# Redesigning a minibinder for a DUF1488 domain-containing protein

The target, from a DUF1488 domain-containing protein of Pseudomonadota: MDTVETFYTVSLCDYPGLPEQERQRAEARYARVMERQLGGAEQVALALECVLGLEDTPPEEITEEAKALFARWTKASNAAIQAGMQGLGDGESSFFEVRFS

The starting minibinder, 94 residues long: SSKKSKKEKELEFALQGYYLPNQPPGEVVVDDEGKVVIRIFGRVKSKEAAKKQLRIAIKDTKREIEILKDLPEAKDLVEEAKINLEIYEELLAQ

The predicted pose of the binder on its target:
């Protein structure tokens, strides 16, 4: 099987003692919801770029298109976190990291 | 005895360390390898970890409101964010 190009990665962090298989399933659930909500893996990476760029953008310079994408990212992220954490037991503090590949 | 409000139930869940009720886009940080990443917290274990996550959530929720307040299709998101901001600030005060 040829290597498939990836656009971003998800890592579930700060959950010591979580079996690797459960970690991978949680990361996959998170990614699946993000991709479903945003329209595919490349679209998740494009939205991530937008959100990162907004960190330094003065509010008056944010376009309506960027605001709309930010709103979609926010909704997707909320759903993805719920799905990713679903079924994990009483655990430690944890978080998902989303990075460019 | 008394029934818990939605706000009280959200506070109880957050204090138990299961998850924050609403997660904004996250904190932009530089990891140990020098890469830029977004951290999105899904669960809080301790009071000090909860306070760190709450400060991040407050900052990001305020930013979310600022960005989205004039976008009509985001009206429901903004209303929810304002409610969650109140919850986060109350939790932080504990």
């Amino acid at each position: 099987m040829d290597t498939v190009e990836t656009f971003y990665t998800v890592s579930l962090c700060d959950y010591p003692g979580l079996p690797e298989q459960e970690r991978q399933r949680a990361e996959a659930r998170y990614a699946r919801v993000m991709e479903r909500q945003l329209g595919g893996a490349e679209q998740v990476a494009l939205a991530l770029e937008c959100v990162l760029g907004l960190e330094d953008t003065p509010p008056e310079e944010i376009t309506e298109e960027a605001k709309a994408l930010f709103a979609r990212w926010t909704k997707a992220s909320n759903a993805a976190i719920q799905a990713g954490m679903q079924g994990l037991g009483d655990g430690e503090s944890s978080f998902f990291e989303v990075r460019f590949s | 005895s008394s029934k818990k409000s939605k706000k009280e139930k959200e506070l109880e869940f957050a204090l138990q360390g299961y998850y924050l009720p609403n997660q904004p886009p996250g904190e932009v940080v530089v990891d140990d390898e020098g890469k830029v990443v977004i951290r999105i917290f899904g669960r809080v274990k301790s009071k000090e970890a909860a306070k760190k996550q709450l400060r991040i959530a407050i900052k990001d929720t305020k930013r979310e409101i600022e960005i989205l307040k004039d976008l009509p299709e985001a009206k429901d998101l903004v209303e929810e964010a304002k409610i969650n901001l109140e919850i986060y600030e109350e939790l932080l005060a504990q």

The binder's second strand pairs with a target strand through backbone hydrogen bonds to target Ser94, Phe96 and Val98. Beside this seam lies a helical surface bearing target Leu52, Phe70, Trp73 and Ile81, which the binder meets with its strands, loops and helices.

All structures here, and all judgments of whether a change raises, lowers or preserves binding, are computed rather than measured. Each variant is built on and compared with the reference, the best design so far. Residues belong to the binder unless identified as the target's.

## Val36 to Lys

True or false: Val36 to Lys would boost the binder's affinity for the target?

Prediction: True, modelled affinity goes up.

Val36, on the second strand, rests against target Leu52. Lysine's long hydrocarbon stem keeps that contact while its charged tip forms a salt bridge with target Asp56, a likely source of the gain. Elsewhere, Pro25 meets target Thr74 and Asn22 loses its hydrogen bond to target Asn78. Lys36 is carried forward.

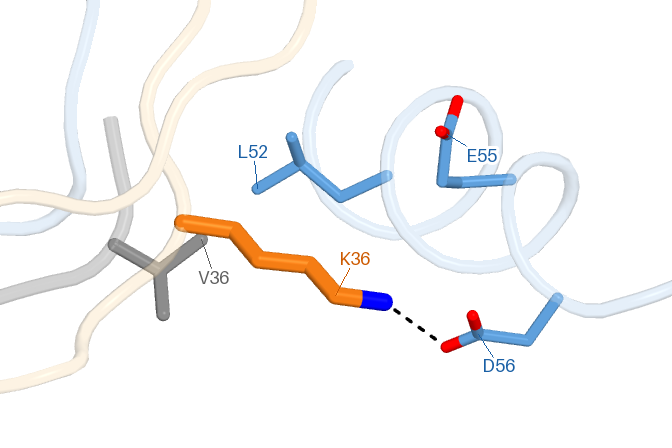
Val36 to Lys, with the old side chain gray, the new one orange, and target Leu52, Glu55 and Asp56 blue. In every panel, a dashed line is a polar contact in that particular model; a bond that most other predictions lack is treated as absent in the text.

## Pro24 to Asp, Lys45 to Arg, Arg63 to Gly

By your best estimate, do Pro24 to Asp, Lys45 to Arg and Arg63 to Gly strengthen, weaken or preserve binding?

Prediction: They weaken it greatly, by this estimate.

In the reference, loop residues Pro24 and Lys45 respectively graze target Thr74 and lie against target Glu92, while Arg63, on the second helix, brushes target Leu54 and Glu55. The variant cannot be placed reliably, so its contacts are unknown. Losing a proline and putting glycine in a helix may both loosen the binder. The reference stands.

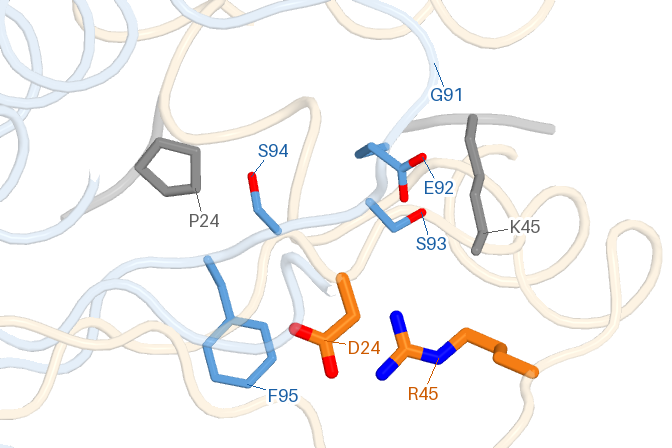
Lys45 to Arg and Pro24 to Asp, laid onto the reference's pose, with target Gly91, Glu92, Ser93, Ser94 and Phe95.

## Ile40 to Leu, Leu77 to Trp

Do Ile40 to Leu and Leu77 to Trp raise, lower or preserve binding?

Prediction: They lower computed binding sharply.

On the second strand, Leu40 keeps isoleucine's contact with target Ile81 and backbone bond to target Phe96, and adds target Tyr30 and Ser77. On the third helix, Trp77 trades target Ala71 for Thr74 while still touching target Lys75. Arg43 loses its hold on target Met85. The new shapes may fit poorly despite the added contacts, but neither change is isolated. Both are dropped.

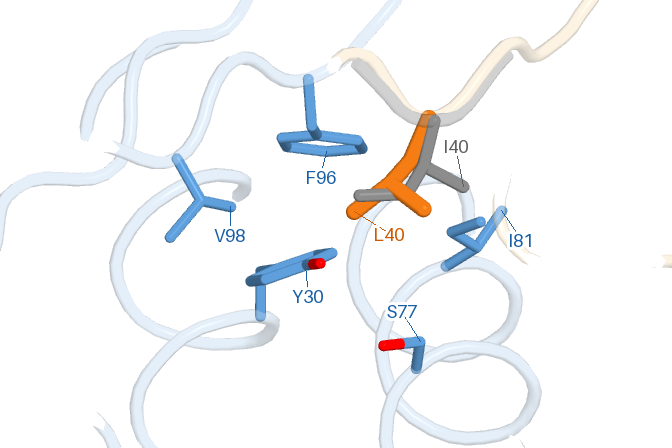
Ile40 to Leu, with target Tyr30, Ser77, Ile81, Phe96 and Val98.

## Gly26 to Gln, Ala49 to Asp

Suppose Gly26 to Gln and Ala49 to Asp were present. Would this become a poorer binder?

Prediction: No, it is expected to be a better one.

Gly26, on the first strand, has no lasting contact, whereas glutamine hydrogen-bonds to target Trp73. Position 49, on the second helix, only grazes target Ser93 either way. The nearby loop adjusts: Pro24 gains target Ile81, Gln23 loses its backbone bond to target Asn78, and Pro25 leaves target Phe70 and Trp73. Either change could be responsible, and both are carried forward.

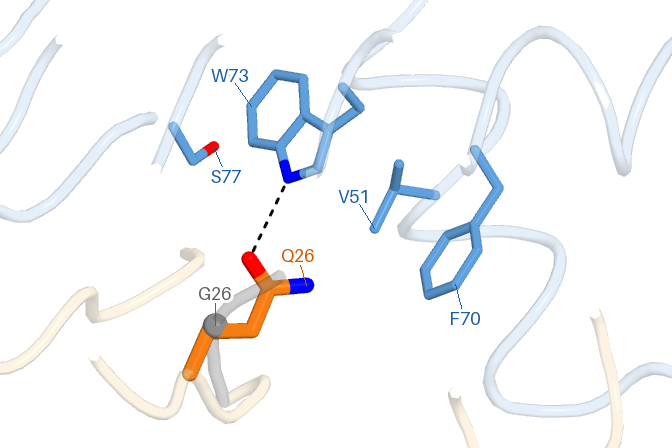
Gly26 to Gln, with target Val51, Phe70, Trp73 and Ser77.

## Gln26 to Ser

True or false: Gln26 to Ser would boost affinity?

Prediction: False; modelled affinity stays about level.

The shorter serine loses the hydrogen bond to target Trp73 at little apparent cost. That suggests the previous gain owes more to something else, perhaps replacing a flexible glycine in a strand, or adding Asp49. The reference keeps Gln26.

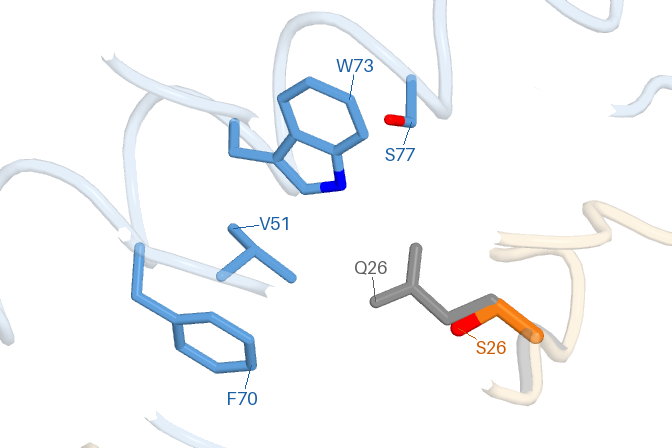
Gln26 to Ser, with target Val51, Phe70, Trp73 and Ser77.

## Asp31 to Trp, Ile38 to Phe

Would you estimate that Asp31 to Trp and Ile38 to Phe strengthen, weaken or preserve binding?

Prediction: They weaken it severely, by this estimate.

Asp31, on the first strand, forms a salt bridge with target Arg99, which tryptophan cannot replace. Ile38, on the second, nestles among target Leu48, Val51, Leu52 and Trp73 and bonds through its backbone to target Val98. In the variant the binder shifts, and Phe38 merely brushes target Ile81. The rigid ring may be too bulky for that pocket, though the lost charge pair could also matter. Neither change is kept.

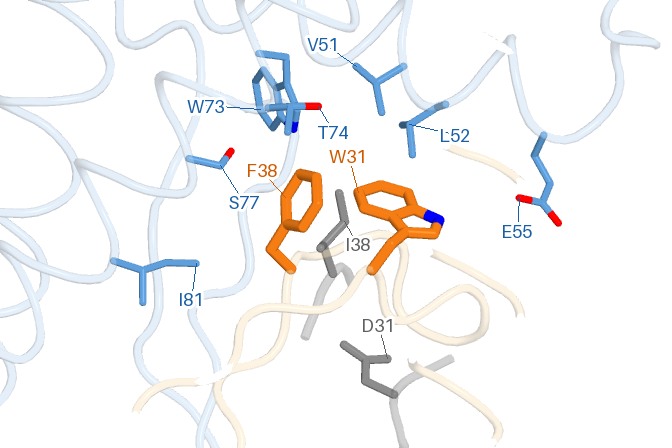
Ile38 to Phe and Asp31 to Trp, with the reference laid onto the variant's pose, near target Val51, Leu52, Trp73 and Ile81.

## Gln23 to Ile, Gln26 to Asp, Lys45 to Asn

Is binding raised, lowered or preserved by Gln23 to Ile, Gln26 to Asp and Lys45 to Asn?

Prediction: Computed binding is lowered.

Loop position 23 loses its light touch on target Asn78, and Asp26 only grazes target Trp73. Where Lys45 rests on target Ser93, Asn45 bonds to it through the backbone, touches target Gly91 and Glu92, and hydrogen-bonds to that glycine's backbone. Since Ser26 also lacks glutamine's bond and is tolerated, the contacts do not clearly explain the decline. The reference stands.

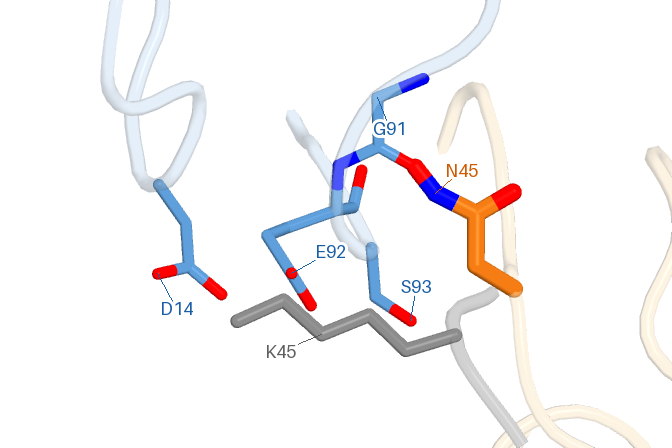
Lys45 to Asn, with target Asp14, Gly91, Glu92 and Ser93.

## Asp31 to Glu, Ile40 to Phe, Lys45 to Pro

With Asp31 to Glu, Ile40 to Phe and Lys45 to Pro in place, would this be a poorer binder?

Prediction: Yes, a far poorer one in the model.

In the reference, these positions engage target Arg99, Ile81 and Ser93 respectively. No trustworthy arrangement emerges for the variant. Phenylalanine might crowd the strand pairing at target Phe96, or proline might distort its loop, but the cause is unresolved. All three are discarded.

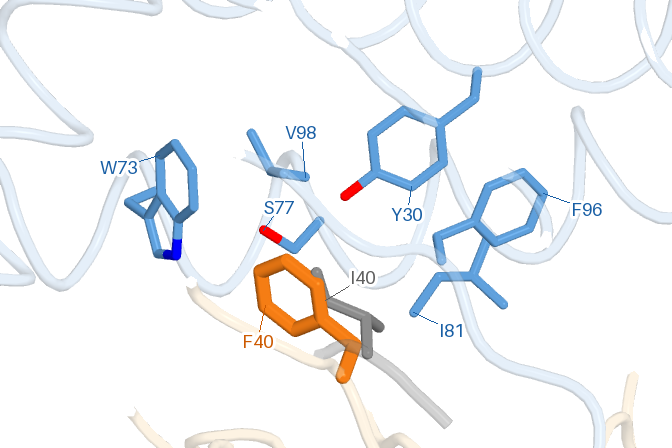
Ile40 to Phe, with target Tyr30, Trp73, Ser77, Ile81, Phe96 and Val98.

## Arg63 to Trp, Ile67 to Leu

True or false: Arg63 to Trp and Ile67 to Leu would boost affinity?

Prediction: False; modelled affinity goes down.

Both sit on the second helix. Arg63 hydrogen-bonds to the backbone of target Leu54 and Thr57, whereas tryptophan leans on target Leu54 and Phe70. Leu67 keeps isoleucine's partners, target Ile62, Lys67 and Phe70. Exposed backbone oxygens may suit arginine better than a large ring, although leucine's shape could contribute too. Neither change is kept.

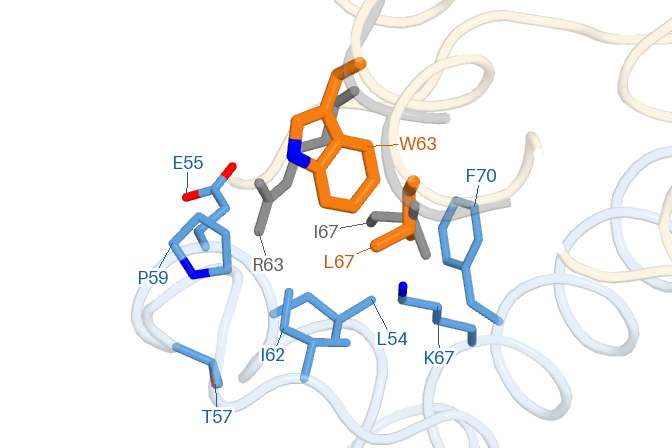
Ile67 to Leu and Arg63 to Trp, with target Leu54, Thr57, Ile62, Lys67 and Phe70.

## Leu11 to Gln, Ile38 to Met, Glu64 to Lys

What is your best estimate: do Leu11 to Gln, Ile38 to Met and Glu64 to Lys strengthen, weaken or preserve binding?

Prediction: They strengthen it, by this estimate.

Position 11, on the first helix, makes no lasting target contact before or after. Flexible Met38 gives up target Leu48 but keeps target Val51, Leu52, Trp73 and the backbone bond to target Val98. On the second helix, Lys64 retains glutamate's contact with target Phe70 and adds target Thr74. Arg43 loses a bond to target Leu88's backbone. A better fit at 38 or 64 is plausible, but no change is isolated. All three are carried forward.

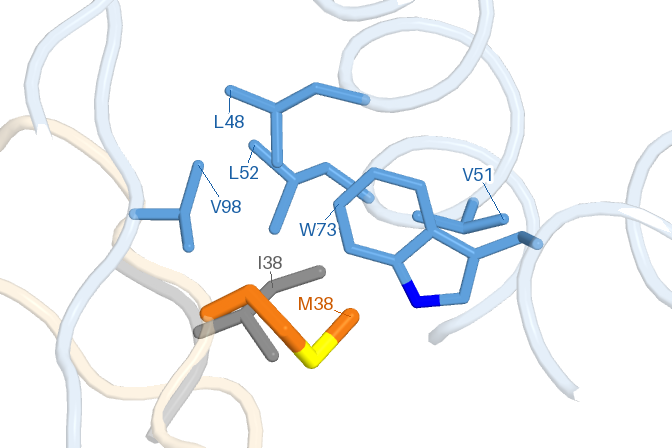
Ile38 to Met, with target Leu48, Val51, Leu52, Trp73 and Val98.

## Gln23 to Gly, Pro24 to Ala, Pro25 to Val

Do Gln23 to Gly, Pro24 to Ala and Pro25 to Val raise, lower or preserve binding?

Prediction: They roughly preserve computed binding.

In this loop, Gly23 only brushes target Asn78, where glutamine rests against it. Ala24 keeps target Ile81, adds target Ser77, and swaps proline's packing against target Asn78 for a backbone hydrogen bond. Position 25 has no lasting partner either way. The small gains and losses seem to cancel, and the reference stands.

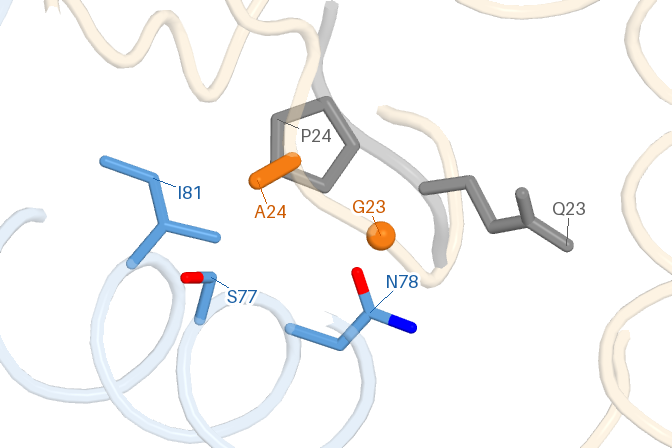
Pro24 to Ala and Gln23 to Gly, with target Ser77, Asn78 and Ile81.

## Pro24 to Ala

Suppose Pro24 to Ala were present alone. Would the binder be poorer?

Prediction: No, it is expected to be about as good as before.

Alanine again touches target Ile81 and bonds through its backbone to target Asn78, while Leu77 loses contact with target Lys75. Proline's ring appears dispensable here, but with nothing gained, Pro24 stays.

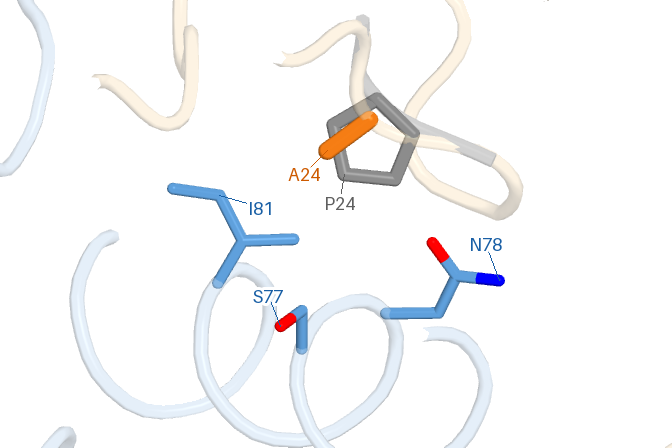
Pro24 to Ala, with target Ser77, Asn78 and Ile81.

## Ser2 to Asn, Lys6 to Arg, Ile40 to Val

True or false: Ser2 to Asn, Lys6 to Arg and Ile40 to Val would boost affinity?

Prediction: False; modelled affinity stays about level.

Positions 2 and 6, near the amino terminus, have no lasting target contacts in either form. Val40 keeps the backbone bond to target Phe96 and, like isoleucine, branches at the beta carbon, a shape that suits strands. None is adopted.

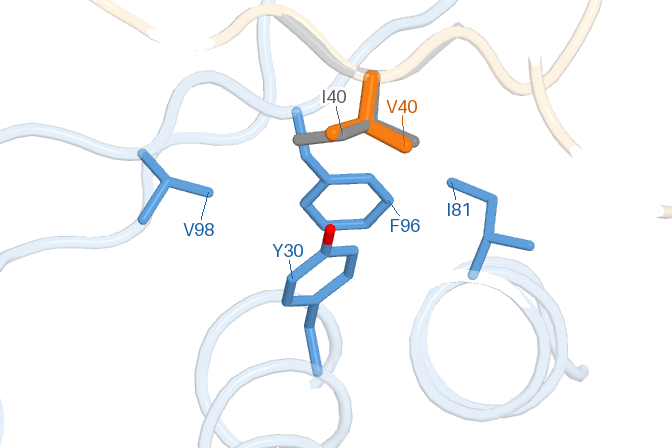
Ile40 to Val, with target Tyr30, Ile81, Phe96 and Val98.

## Gly42 to Asn, Lys64 to Phe, Glu66 to Asn

By your estimate, do Gly42 to Asn, Lys64 to Phe and Glu66 to Asn strengthen, weaken or preserve binding?

Prediction: They weaken it greatly, by this estimate.

On the second strand, Asn42 keeps glycine's backbone bond to target Ser94 and adds side-chain contacts there and with target Ile81 and Met85. Phe64 touches target Phe70 and Thr74 as lysine does. Nearby, Asn66 retains little of glutamate's contact with target Pro59, and Arg63 loses its bond to target Thr57. Arg43 trades target Gly89 for a salt bridge with target Asp90. Crowding at 42 or a looser helix is possible, but these mixed contacts give no clear explanation. The reference stands.

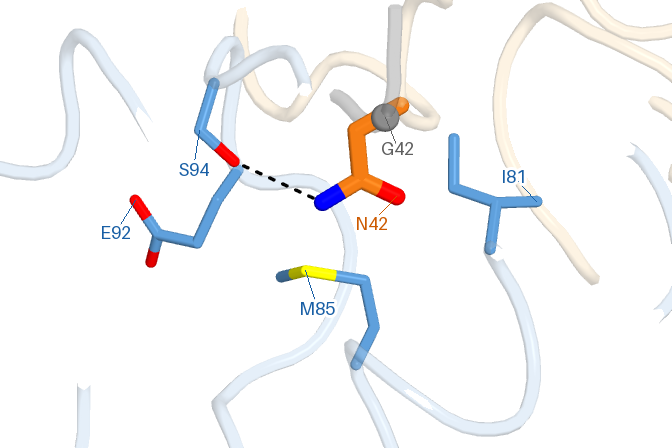
Gly42 to Asn, with target Ile81, Met85, Glu92 and Ser94.

## Lys36 to Tyr, Lys45 to Leu, Glu66 to Lys

Is binding raised, lowered or preserved by Lys36 to Tyr, Lys45 to Leu and Glu66 to Lys?

Prediction: Computed binding is lowered sharply.

In the reference, Lys36 lies against target Leu52 and hydrogen-bonds to its backbone, while Lys45 forms a salt bridge with target Glu92. Neither replacement holds a contact, and the binder shifts, although Lys66 still meets target Pro59. The two lysines may anchor opposite ends of the pairing strand near acidic parts of the target. All three changes are dropped.

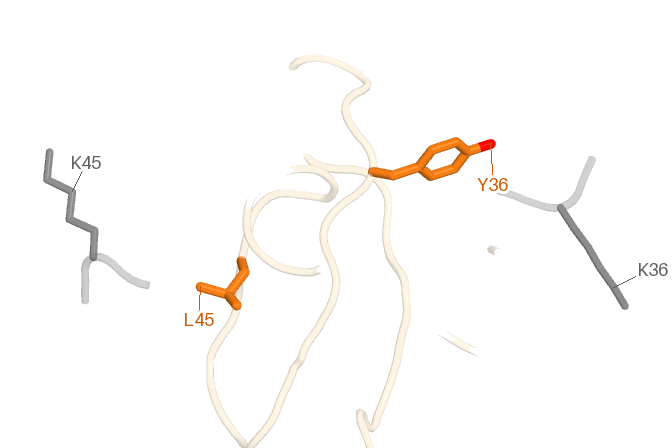
Lys45 to Leu and Lys36 to Tyr, with the reference laid onto the variant's pose.

## Ile40 to Val

Suppose Ile40 to Val were the only change. Would the binder be poorer?

Prediction: No, about as good as before in the model.

Valine preserves the backbone bond to target Phe96 and here touches target Tyr30 and Ile81, while Arg43 gains a bond to target Glu92's backbone. The two beta-branched residues appear interchangeable, and Ile40 stays.

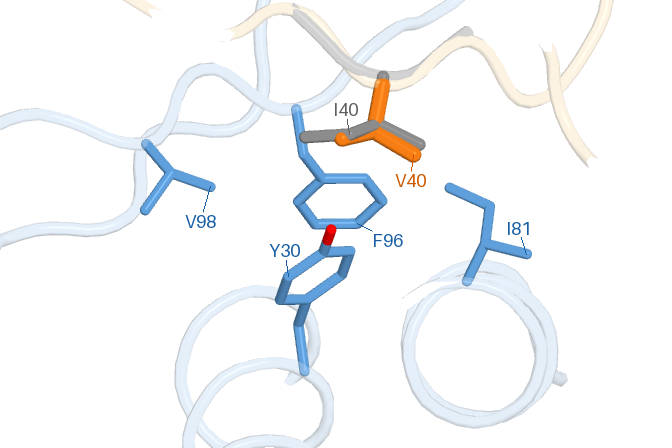
Ile40 to Val, with target Tyr30, Ile81, Phe96 and Val98.

## Pro21 to Glu

True or false: Pro21 to Glu would boost affinity?

Prediction: False; modelled affinity stays about level.

Loop residue Pro21 has no lasting target contact. Glutamate just reaches target Gln82, to which Leu20 gains a backbone hydrogen bond. These peripheral contacts probably add little in competition with water. Pro21 stays.

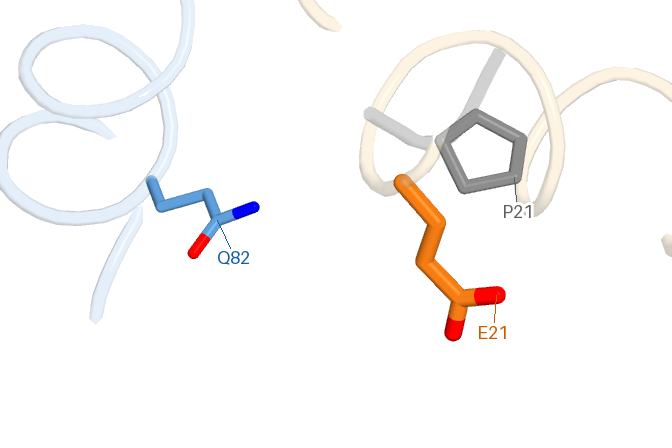
Pro21 to Glu, with target Gln82.

## The final design

The best design combines Leu11 to Gln, Gly26 to Gln, Val36 to Lys, Ile38 to Met, Ala49 to Asp and Glu64 to Lys. It has a confidently modelled interface and is predicted to bind far better than the start.

Its sequence: SSKKSKKEKEQEFALQGYYLPNQPPQEVVVDDEGKKVMRIFGRVKSKEDAKKQLRIAIKDTKRKIEILKDLPEAKDLVEEAKINLEIYEELLAQ

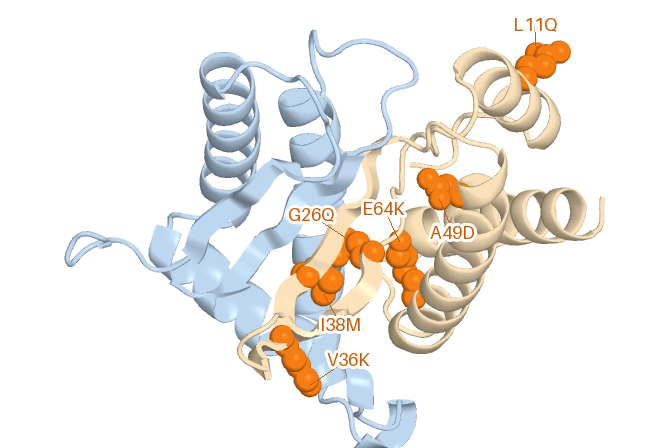
The final complex, with the target pale blue, the binder pale orange, and side chains that differ from the start as orange spheres.

## What this target wants

The predictions favor a strand whose positions 38, 40 and 42 pair with target Val98, Phe96 and Ser94. They favor methionine or isoleucine at 38 against target Val51, Leu52 and Trp73, and isoleucine or valine at 40, with glycine retained at 42. Lysines suit both ends: Lys36, beside target Leu52 and Asp56, is the only gain traced to a single change, and every variant replacing Lys45, near target Glu92, fares worse, though always with other changes.

Around this strand, the favored design pairs Asp31 with target Arg99, bonds Arg63 to the target's backbone, rests Glu66 on target Pro59, and covers target Phe70 with Lys64, Ile67 and Leu68. Position 26 accepts glutamine or serine, and the loop before it tolerates several substitutions without predicted benefit.

The predictions disfavor variants with aromatic rings at 31, 36, 38, 40, 63, 64 or 77, leucine at 40, asparagine at 42, or replacements for Asp31, Lys45, Arg63 or Glu66. Those warnings all come from combined changes, so they mark likely risks rather than established causes.